Designing a nanobody against TabA

The target is the toxin-antitoxin biofilm protein TabA: MMDAGSRKAARGSAILARHRLQPQAERHTEYHAFYADIQVVLTGEETIRAGMQSVARTGDEERKPDLWIAPGVVHPVSMTLRSGDFAVFLPGEPHQALCAVEAPMTVRKAVFKVPRALLEV

The starting nanobody, numbered sequentially along its chain: QWQLVESGGGLVQAGGSLRLSCTASGFTSRILLFGWYRQTAGNEREWVAFILITGSTIYADSVKGRFTISRDNAKNTVYLQMNSLKPEDTAVYYCAAFSVGLNLPSWGQGTPVTVSS

This is the structural model for those sequences.
Amino acid sequence: MMDAGSRKAARGSAILARHRLQPQAERHTEYHAFYADIQVVLTGEETIRAGMQSVARTGDEERKPDLWIAPGVVHPVSMTLRSGDFAVFLPGEPHQALCAVEAPMTVRKAVFKVPRALLEV
Amino acid sequence: QWQLVESGGGLVQAGGSLRLSCTASGFTSRILLFGWYRQTAGNEREWVAFILITGSTIYADSVKGRFTISRDNAKNTVYLQMNSLKPEDTAVYYCAAFSVGLNLPSWGQGTPVTVSS
Repeated sequence: MMDAGSRKAARGSAILARHRLQPQAERHTEYHAFYADIQVVLTGEETIRAGMQSVARTGDEERKPDLWIAPGVVHPVSMTLRSGDFAVFLPGEPHQALCAVEAPMTVRKAVFKVPRALLEV
Repeated sequence: QWQLVESGGGLVQAGGSLRLSCTASGFTSRILLFGWYRQTAGNEREWVAFILITGSTIYADSVKGRFTISRDNAKNTVYLQMNSLKPEDTAVYYCAAFSVGLNLPSWGQGTPVTVSS
């Protein structure tokens, strides 16, 4: 049960953890209103499915402060990330991380939170 | 139109230091992330360090304690201070940047670094 211990409370702008990947059907889809996620794969490989459009937040569960659970993504894009690859999810963009590429594997990744105010010019 | 220009590479003896620079021009939005990567012949590029607009950094295990990434937001410039260099640090070093106005990261042309024994 590696996922239970891998989600640390955010401190500053980064969360570093090892995760066991799961089949896509077992991963939740999440989004944030007040920050962007920058997710960097440090070792291993990971597939992320993401929507490029913001999702309306009617009725969605806020599982933690500013962590919203969505039923899915609009116009999904799948991306496979390897060591040194990163993905950016802007406020309102749903993403389904920690999906296995082939079989369940372990990935080490860093997740950085960038406040919305820093995204605006 | 967007450009990243690396500089500061060269030949250095083991144990020495180099400071790489990469200046971004033509970007119309804030640069959220700068990164340094390196590549040796016949191998895939290897990440070295990232620095975010927030100032947060992360380093590859092979360079922790020896390399320091920093950025000057006013100049849209990222730096890599490389200390205690080893022959295995020999590579072409590439700068990467990501901005909200771009949907994909931008890459520089690379600056070669050779560390002799």

All structures and binding effects here are computed rather than measured.

The first trial makes L33F and V100L. Binder L33 rests on target F86, while V100 grazes target L119. In the model, the pair appears to weaken binding, so the starting sequence remains the working design. F33 reaches target I38 as well, but binder F50 loses target F86 and binder S56 loses its hydrogen bond to target S13. The larger ring may disturb its neighbors.

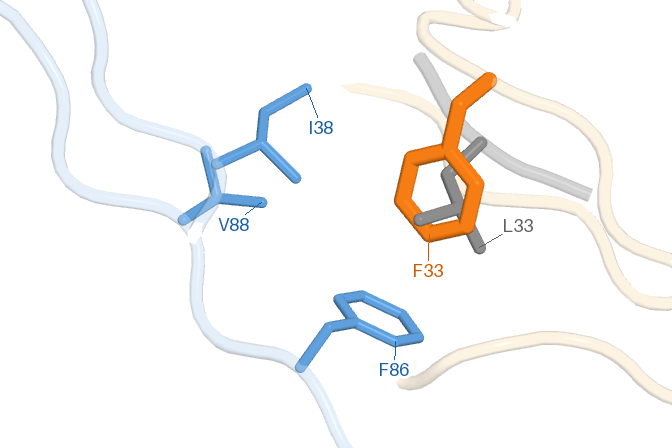
L33F near target I38, F86 and V88, with the old side chain gray, the new one orange and target residues blue. Here and below, any dashes link polar atoms that lie close in one sampled model; the discussion ignores those that don't recur across predictions.

Next come L33D, again over target F86, and I53L, at a position skimming target V114 and L118. Much predicted affinity is lost, and the model cannot place the binder reliably. Burying a charge against an aromatic ring is a plausible cause.

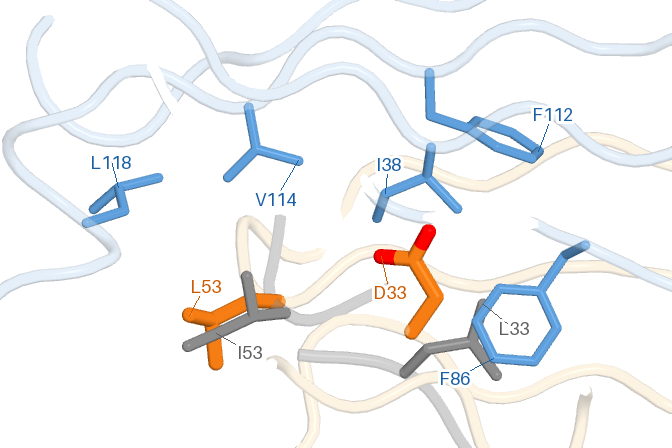
L33D and I53L near target I38, F86 and V114.

The next trial combines R30I, L33M, L52M and I58V. R30 hydrogen-bonds to the backbone of target L118, L33 touches target F86, L52 meets target I38 and F112, and I58 covers target L16, L42 and F112. In silico this looks like an upgrade, and it becomes the working design. I30 now lies against target V121, the other three keep their partners, and binder T54 gains target G12, though some contacts elsewhere disappear. The hydrophobic fit may be better, but no single substitution can take the credit.

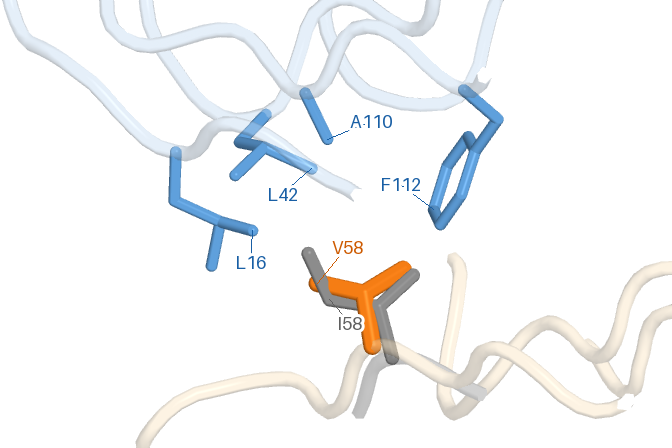
I58V near target L16, L42 and F112.

L32F and F50V alter a leucine touching target I38 and L119 and a ring lying on target V40 and G84. According to the structural model, they sharply decrease binding. No dependable complex emerges. Valine may leave a hollow where the ring sat, or F32 may crowd its site.

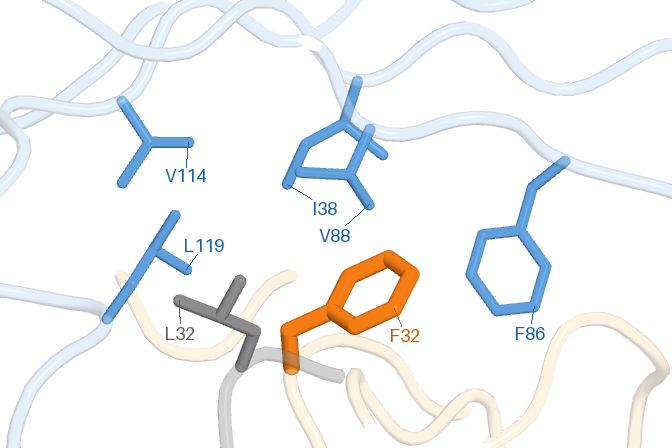
L32F near target I38, V88 and L119.

I30M and P105I change the residues on target V121 and F86, respectively. Predicted binding stays about level, and neither is kept. M30 adds target L118 and L119, and I105 still meets target F86, so extra contacts alone need not bring a gain.

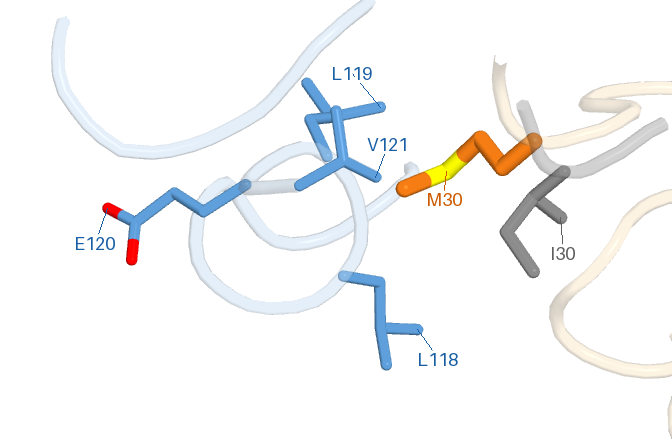
I30M near target L118, L119 and V121.

F50N, M52V, T57M and V58R all fall in the binder's CDR2 loop. F50, M52 and V58 span target I38, V40, G84, L16, L42 and F112, and T57 brushes the last of these. The modelled binder appears far worse and has no reliable placement. An amide and a charge probably suit this greasy strand surface poorly.

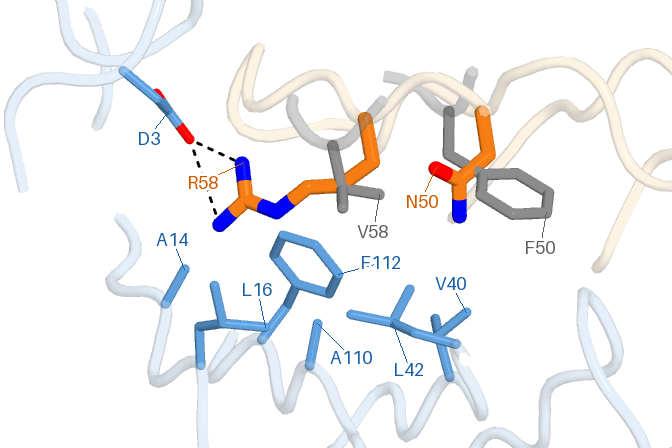
V58R and F50N near target L16, V40, L42 and F112.

Another trial makes L32I, M52F, I53V and S56F. L32 touches target I38 and L119, M52 and S56 share target F112, and I53 skims target V114 and L118. Predicted affinity is lost as a result. F52 adds target V114 and F56 adds target A14 and L16, but I32 gives up target L119 and binder T54 leaves target V114. The new rings may be too bulky together.

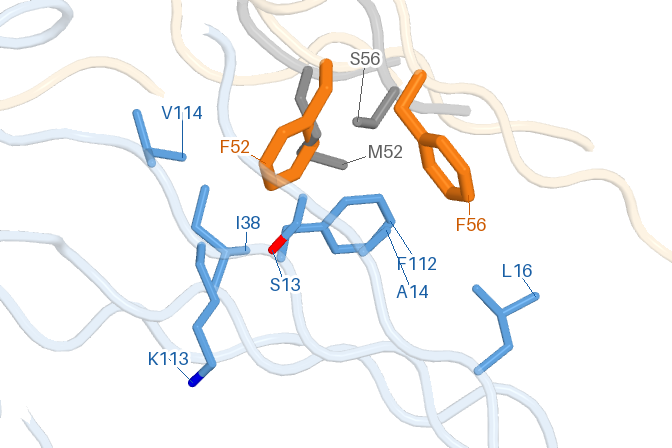
M52F and S56F near target A14, L16, F112 and V114.

S56E and V58M replace a serine on target F112 and a valine on target L16, L42 and F112. Checked in silico, they look like a downgrade. E56 hydrogen-bonds to the backbone of target A14, while M58 trades target L42 for A110. Perhaps the longer, more flexible side chains cost more than the new bond returns.

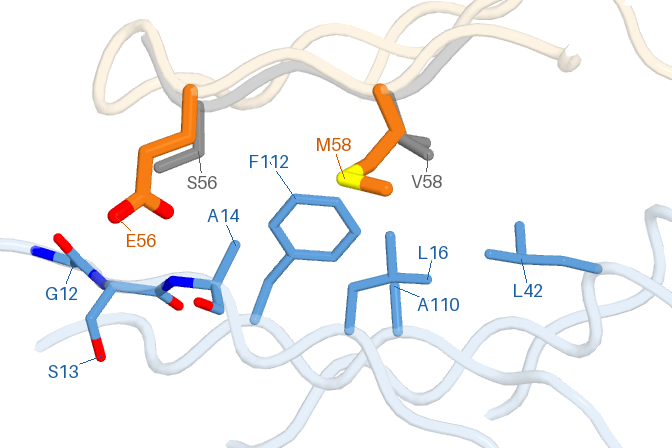
S56E and V58M near target A14, L42, A110 and F112.

M52T and S56D change two residues on target F112, with M52 also touching target I38. According to the model, they increase binding, and both join the working design. T52 keeps target F112, and binder M33 picks up target I38. D56 hydrogen-bonds to the backbone of target S13 and nestles against target S13, A14 and F112. A short carboxylate seems suited to this exposed backbone, and threonine may make room for M33, though their effects cannot be separated.

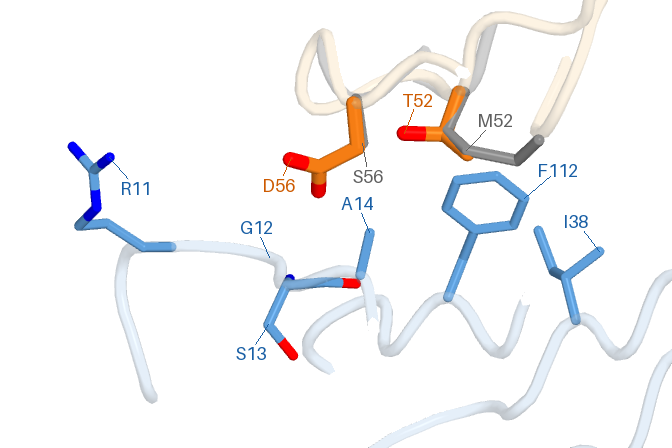
S56D and M52T near target S13, A14, I38 and F112.

Next are I30R, T52L, D56S and L104P. I30 sits on target V121, T52 on target F112 and D56 at target S13, while L104 has no lasting partner. Computed binding goes down steeply. R30 regains its bond to target L118 and L52 reaches target V114, but S56 only brushes the target and binder F50 leaves target G84. Losing the aspartate's hydrogen bond may matter, as may a proline constraining CDR3.

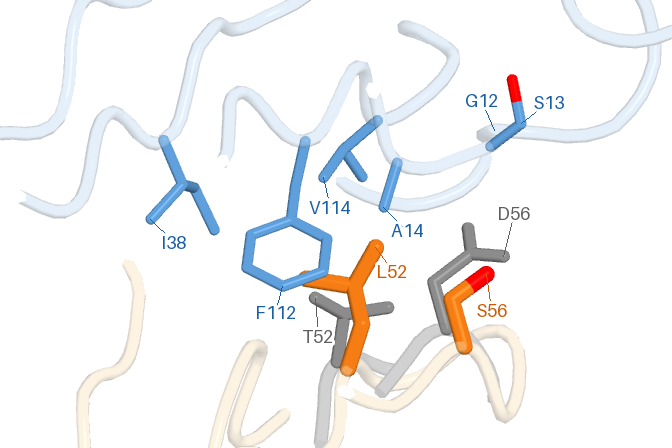
D56S and T52L near target S13, F112 and V114.

V100L and N103T both sit in CDR3, where V100 grazes target L119 and N103 makes no consistent contact. In the model the binder appears about as good as before, and the working design stands. L100 settles onto target L90 and L119, while T103 stays unengaged. The added packing apparently counts for little.

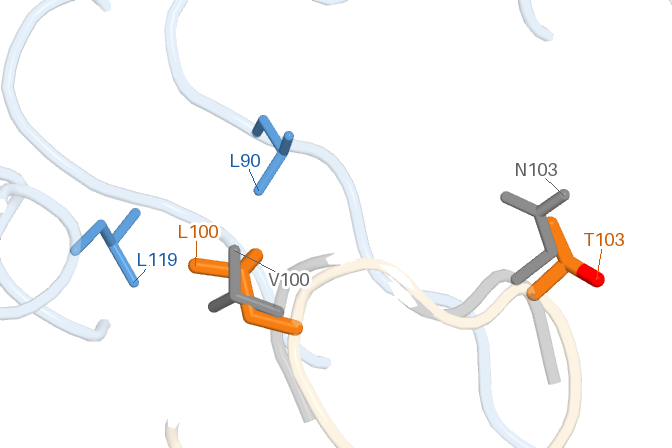
V100L and N103T with target L90 and L119.

M33L and G101S change a methionine on target I38, V40 and F86 and a glycine with no regular partner. Predicted affinity is neither clearly gained nor lost, so neither is carried forward. L33 holds target I38 and F86, and S101 adds no contact. Either nonaromatic hydrophobic residue seems acceptable at binder position 33.

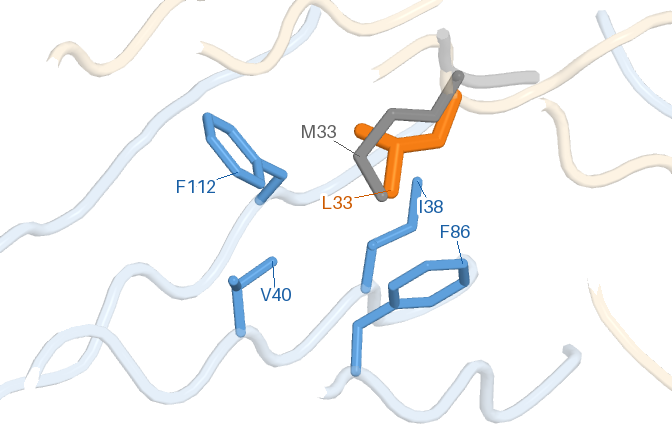
M33L near target I38, V40 and F86.

T52R and T57A replace two threonines, the first resting on target F112 and the second just reaching it. In silico this looks like a major downgrade. R52 hydrogen-bonds to the backbone of target K113, but the binder shifts, and its framework residue W47 loses hydrogen bonds to target L42 and S83. Accommodating the long arginine may pull the framework out of place.

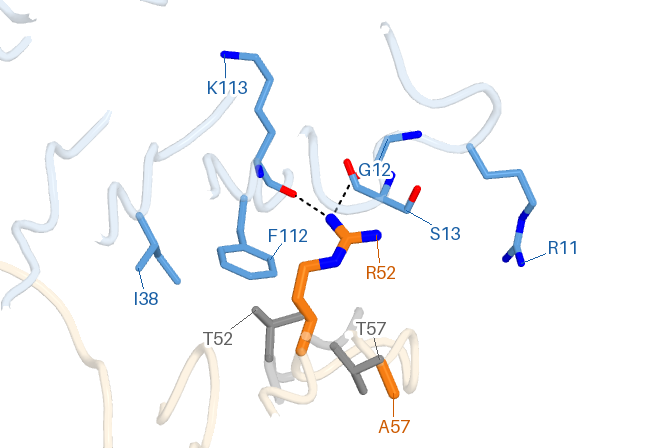
T52R and T57A near target I38, F112 and K113.

The following trial makes I30E, F50R, I53P and D56T. I30 meets target V121, F50 covers target V40 and G84, I53 skims target V114 and L118, and D56 bonds to target S13. According to the model, binding decreases greatly. With no trustworthy complex, contacts cannot explain this, but charges at hydrophobic sites and a proline in CDR2 are reasonable suspects.

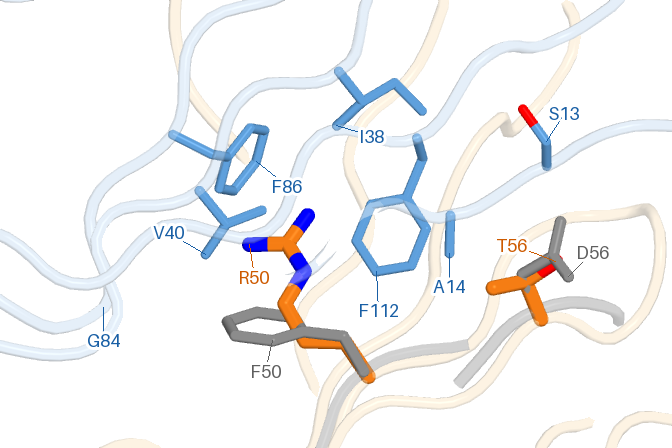
F50R and D56T, laid onto the earlier design's pose, near target S13, V40 and G84.

F50N, T54N, D56S and F98Y alter residues whose target partners include V40, G12, S13 and F86, respectively. Expected binding goes far down. Y98 keeps the old ring's contacts and S56 bonds to the backbone of target G12, but N50 and N54 hardly engage, and binder W47 again loses its hydrogen bonds. The binder's F50 ring may help seat that tryptophan.

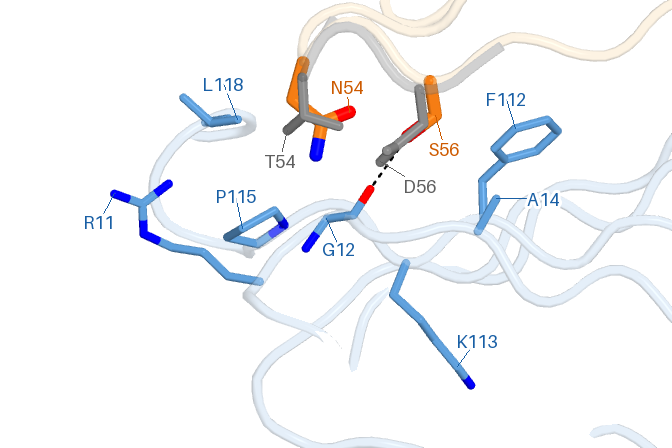
T54N and D56S near target G12, A14 and F112.

I30F, T52D, V58Y and F98Y come next. I30 touches target V121, T52 target F112, V58 the patch around target L42, and F98 target F86 and V88. In the model they appear to leave the binder much weaker. It shifts position, F30 and D52 find no stable partners, Y58 leaves target L16 and L42, and Y98 swaps target V88 for V40. Binder Y37 also loses its bond to target G84. Tyrosine may be too large for the valine's site.

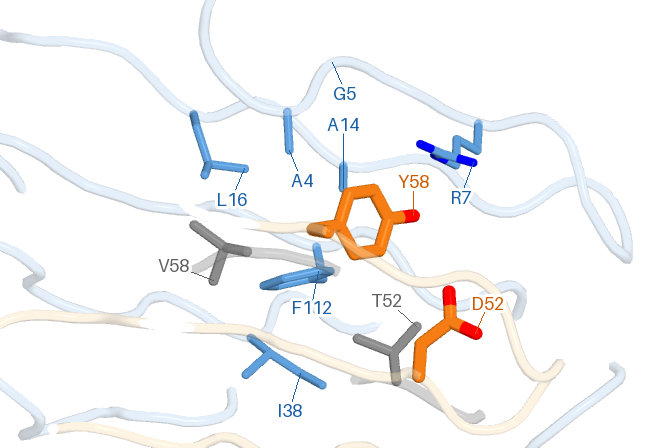
V58Y and T52D near target A14, L16, I38 and F112.

M33Y and F98Q change two residues sharing target F86, with M33 also on target I38 and V40 and F98 on target V88. Much computed affinity is lost. Y33 keeps only target F86, Q98 scarcely reaches target V88, and binder P105 comes off target F86. The hydrophobic cluster around that ring seems to unravel.

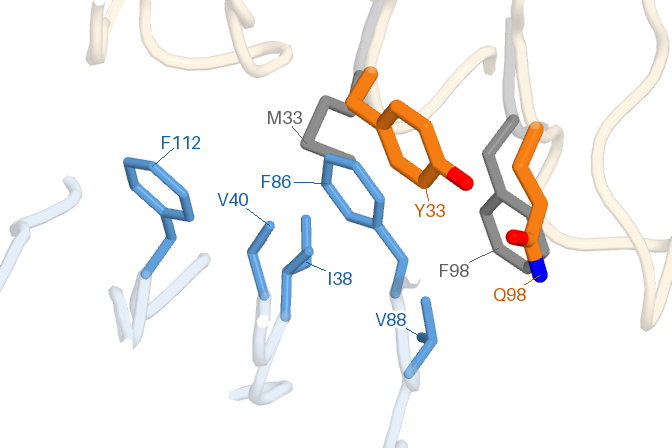
M33Y and F98Q near target I38, F86 and V88.

F50D and D56Q replace the ring on target V40 and G84 and the aspartate bonded to target S13. Checked in silico, the pair looks like a severe downgrade. Q56 preserves the backbone bond, but D50 only grazes target V40, and binder W47 loses its bonds to target L42 and S83. The missing ring is the likelier cause, since every trial replacing F50 fares far worse, although none changes it alone.

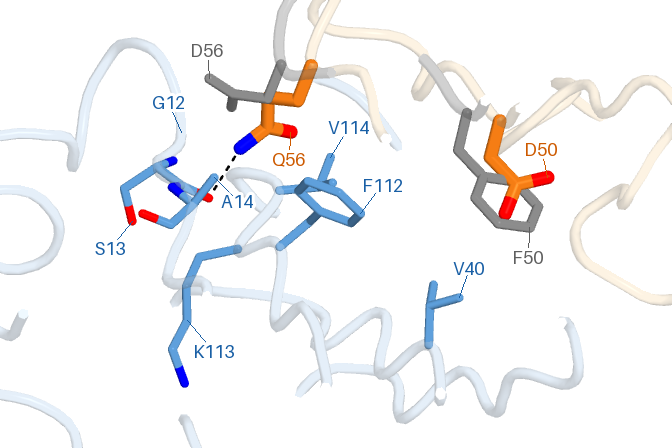
D56Q and F50D near target S13, A14, V40 and F112.

The best design overall carries R30I, L33M, L52T, S56D and I58V. It is predicted to bind far better than the start, with moderate confidence in the modelled interface.

Its sequence is: QWQLVESGGGLVQAGGSLRLSCTASGFTSIILMFGWYRQTAGNEREWVAFITITGDTVYADSVKGRFTISRDNAKNTVYLQMNSLKPEDTAVYYCAAFSVGLNLPSWGQGTPVTVSS

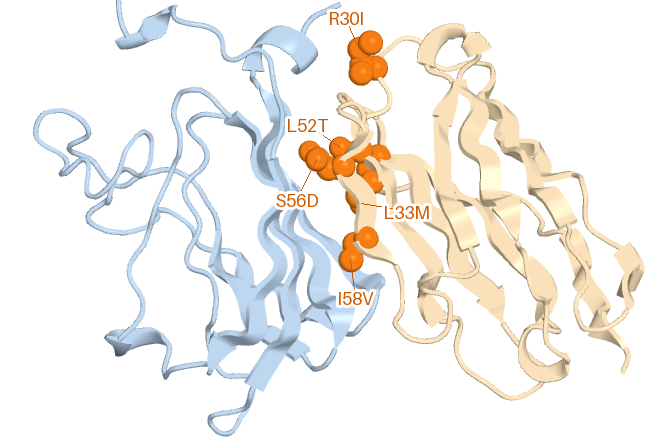
The final complex, with the target pale blue, the binder pale orange and side chains that differ from the start as orange spheres.

The predictions favor a binder that covers TabA's hydrophobic strands with well-sized side chains. That means phenylalanine at binder position 50 over target V40 and G84, phenylalanine at 98 over target F86 and V88, methionine or leucine at 33 against target I38 and F86, and a compact valine at 58 among target L16, L42 and F112. Isoleucine or methionine at binder position 30 suits target V121.

Around that core, the predictions favor binder T52 and D56 together, with the threonine on target F112 and the aspartate bonded to the backbone of target S13. The framework contributes too: Y37 hydrogen-bonds to target G84, W47 to target L42 and S83, and D61 forms a salt bridge with target R108. Judging from combined substitutions, the things to avoid are removing the rings at binder positions 50 and 98, placing charges at 33, 50, 52 or 58, and putting bulky aromatics at 33, 52, 56 or 58.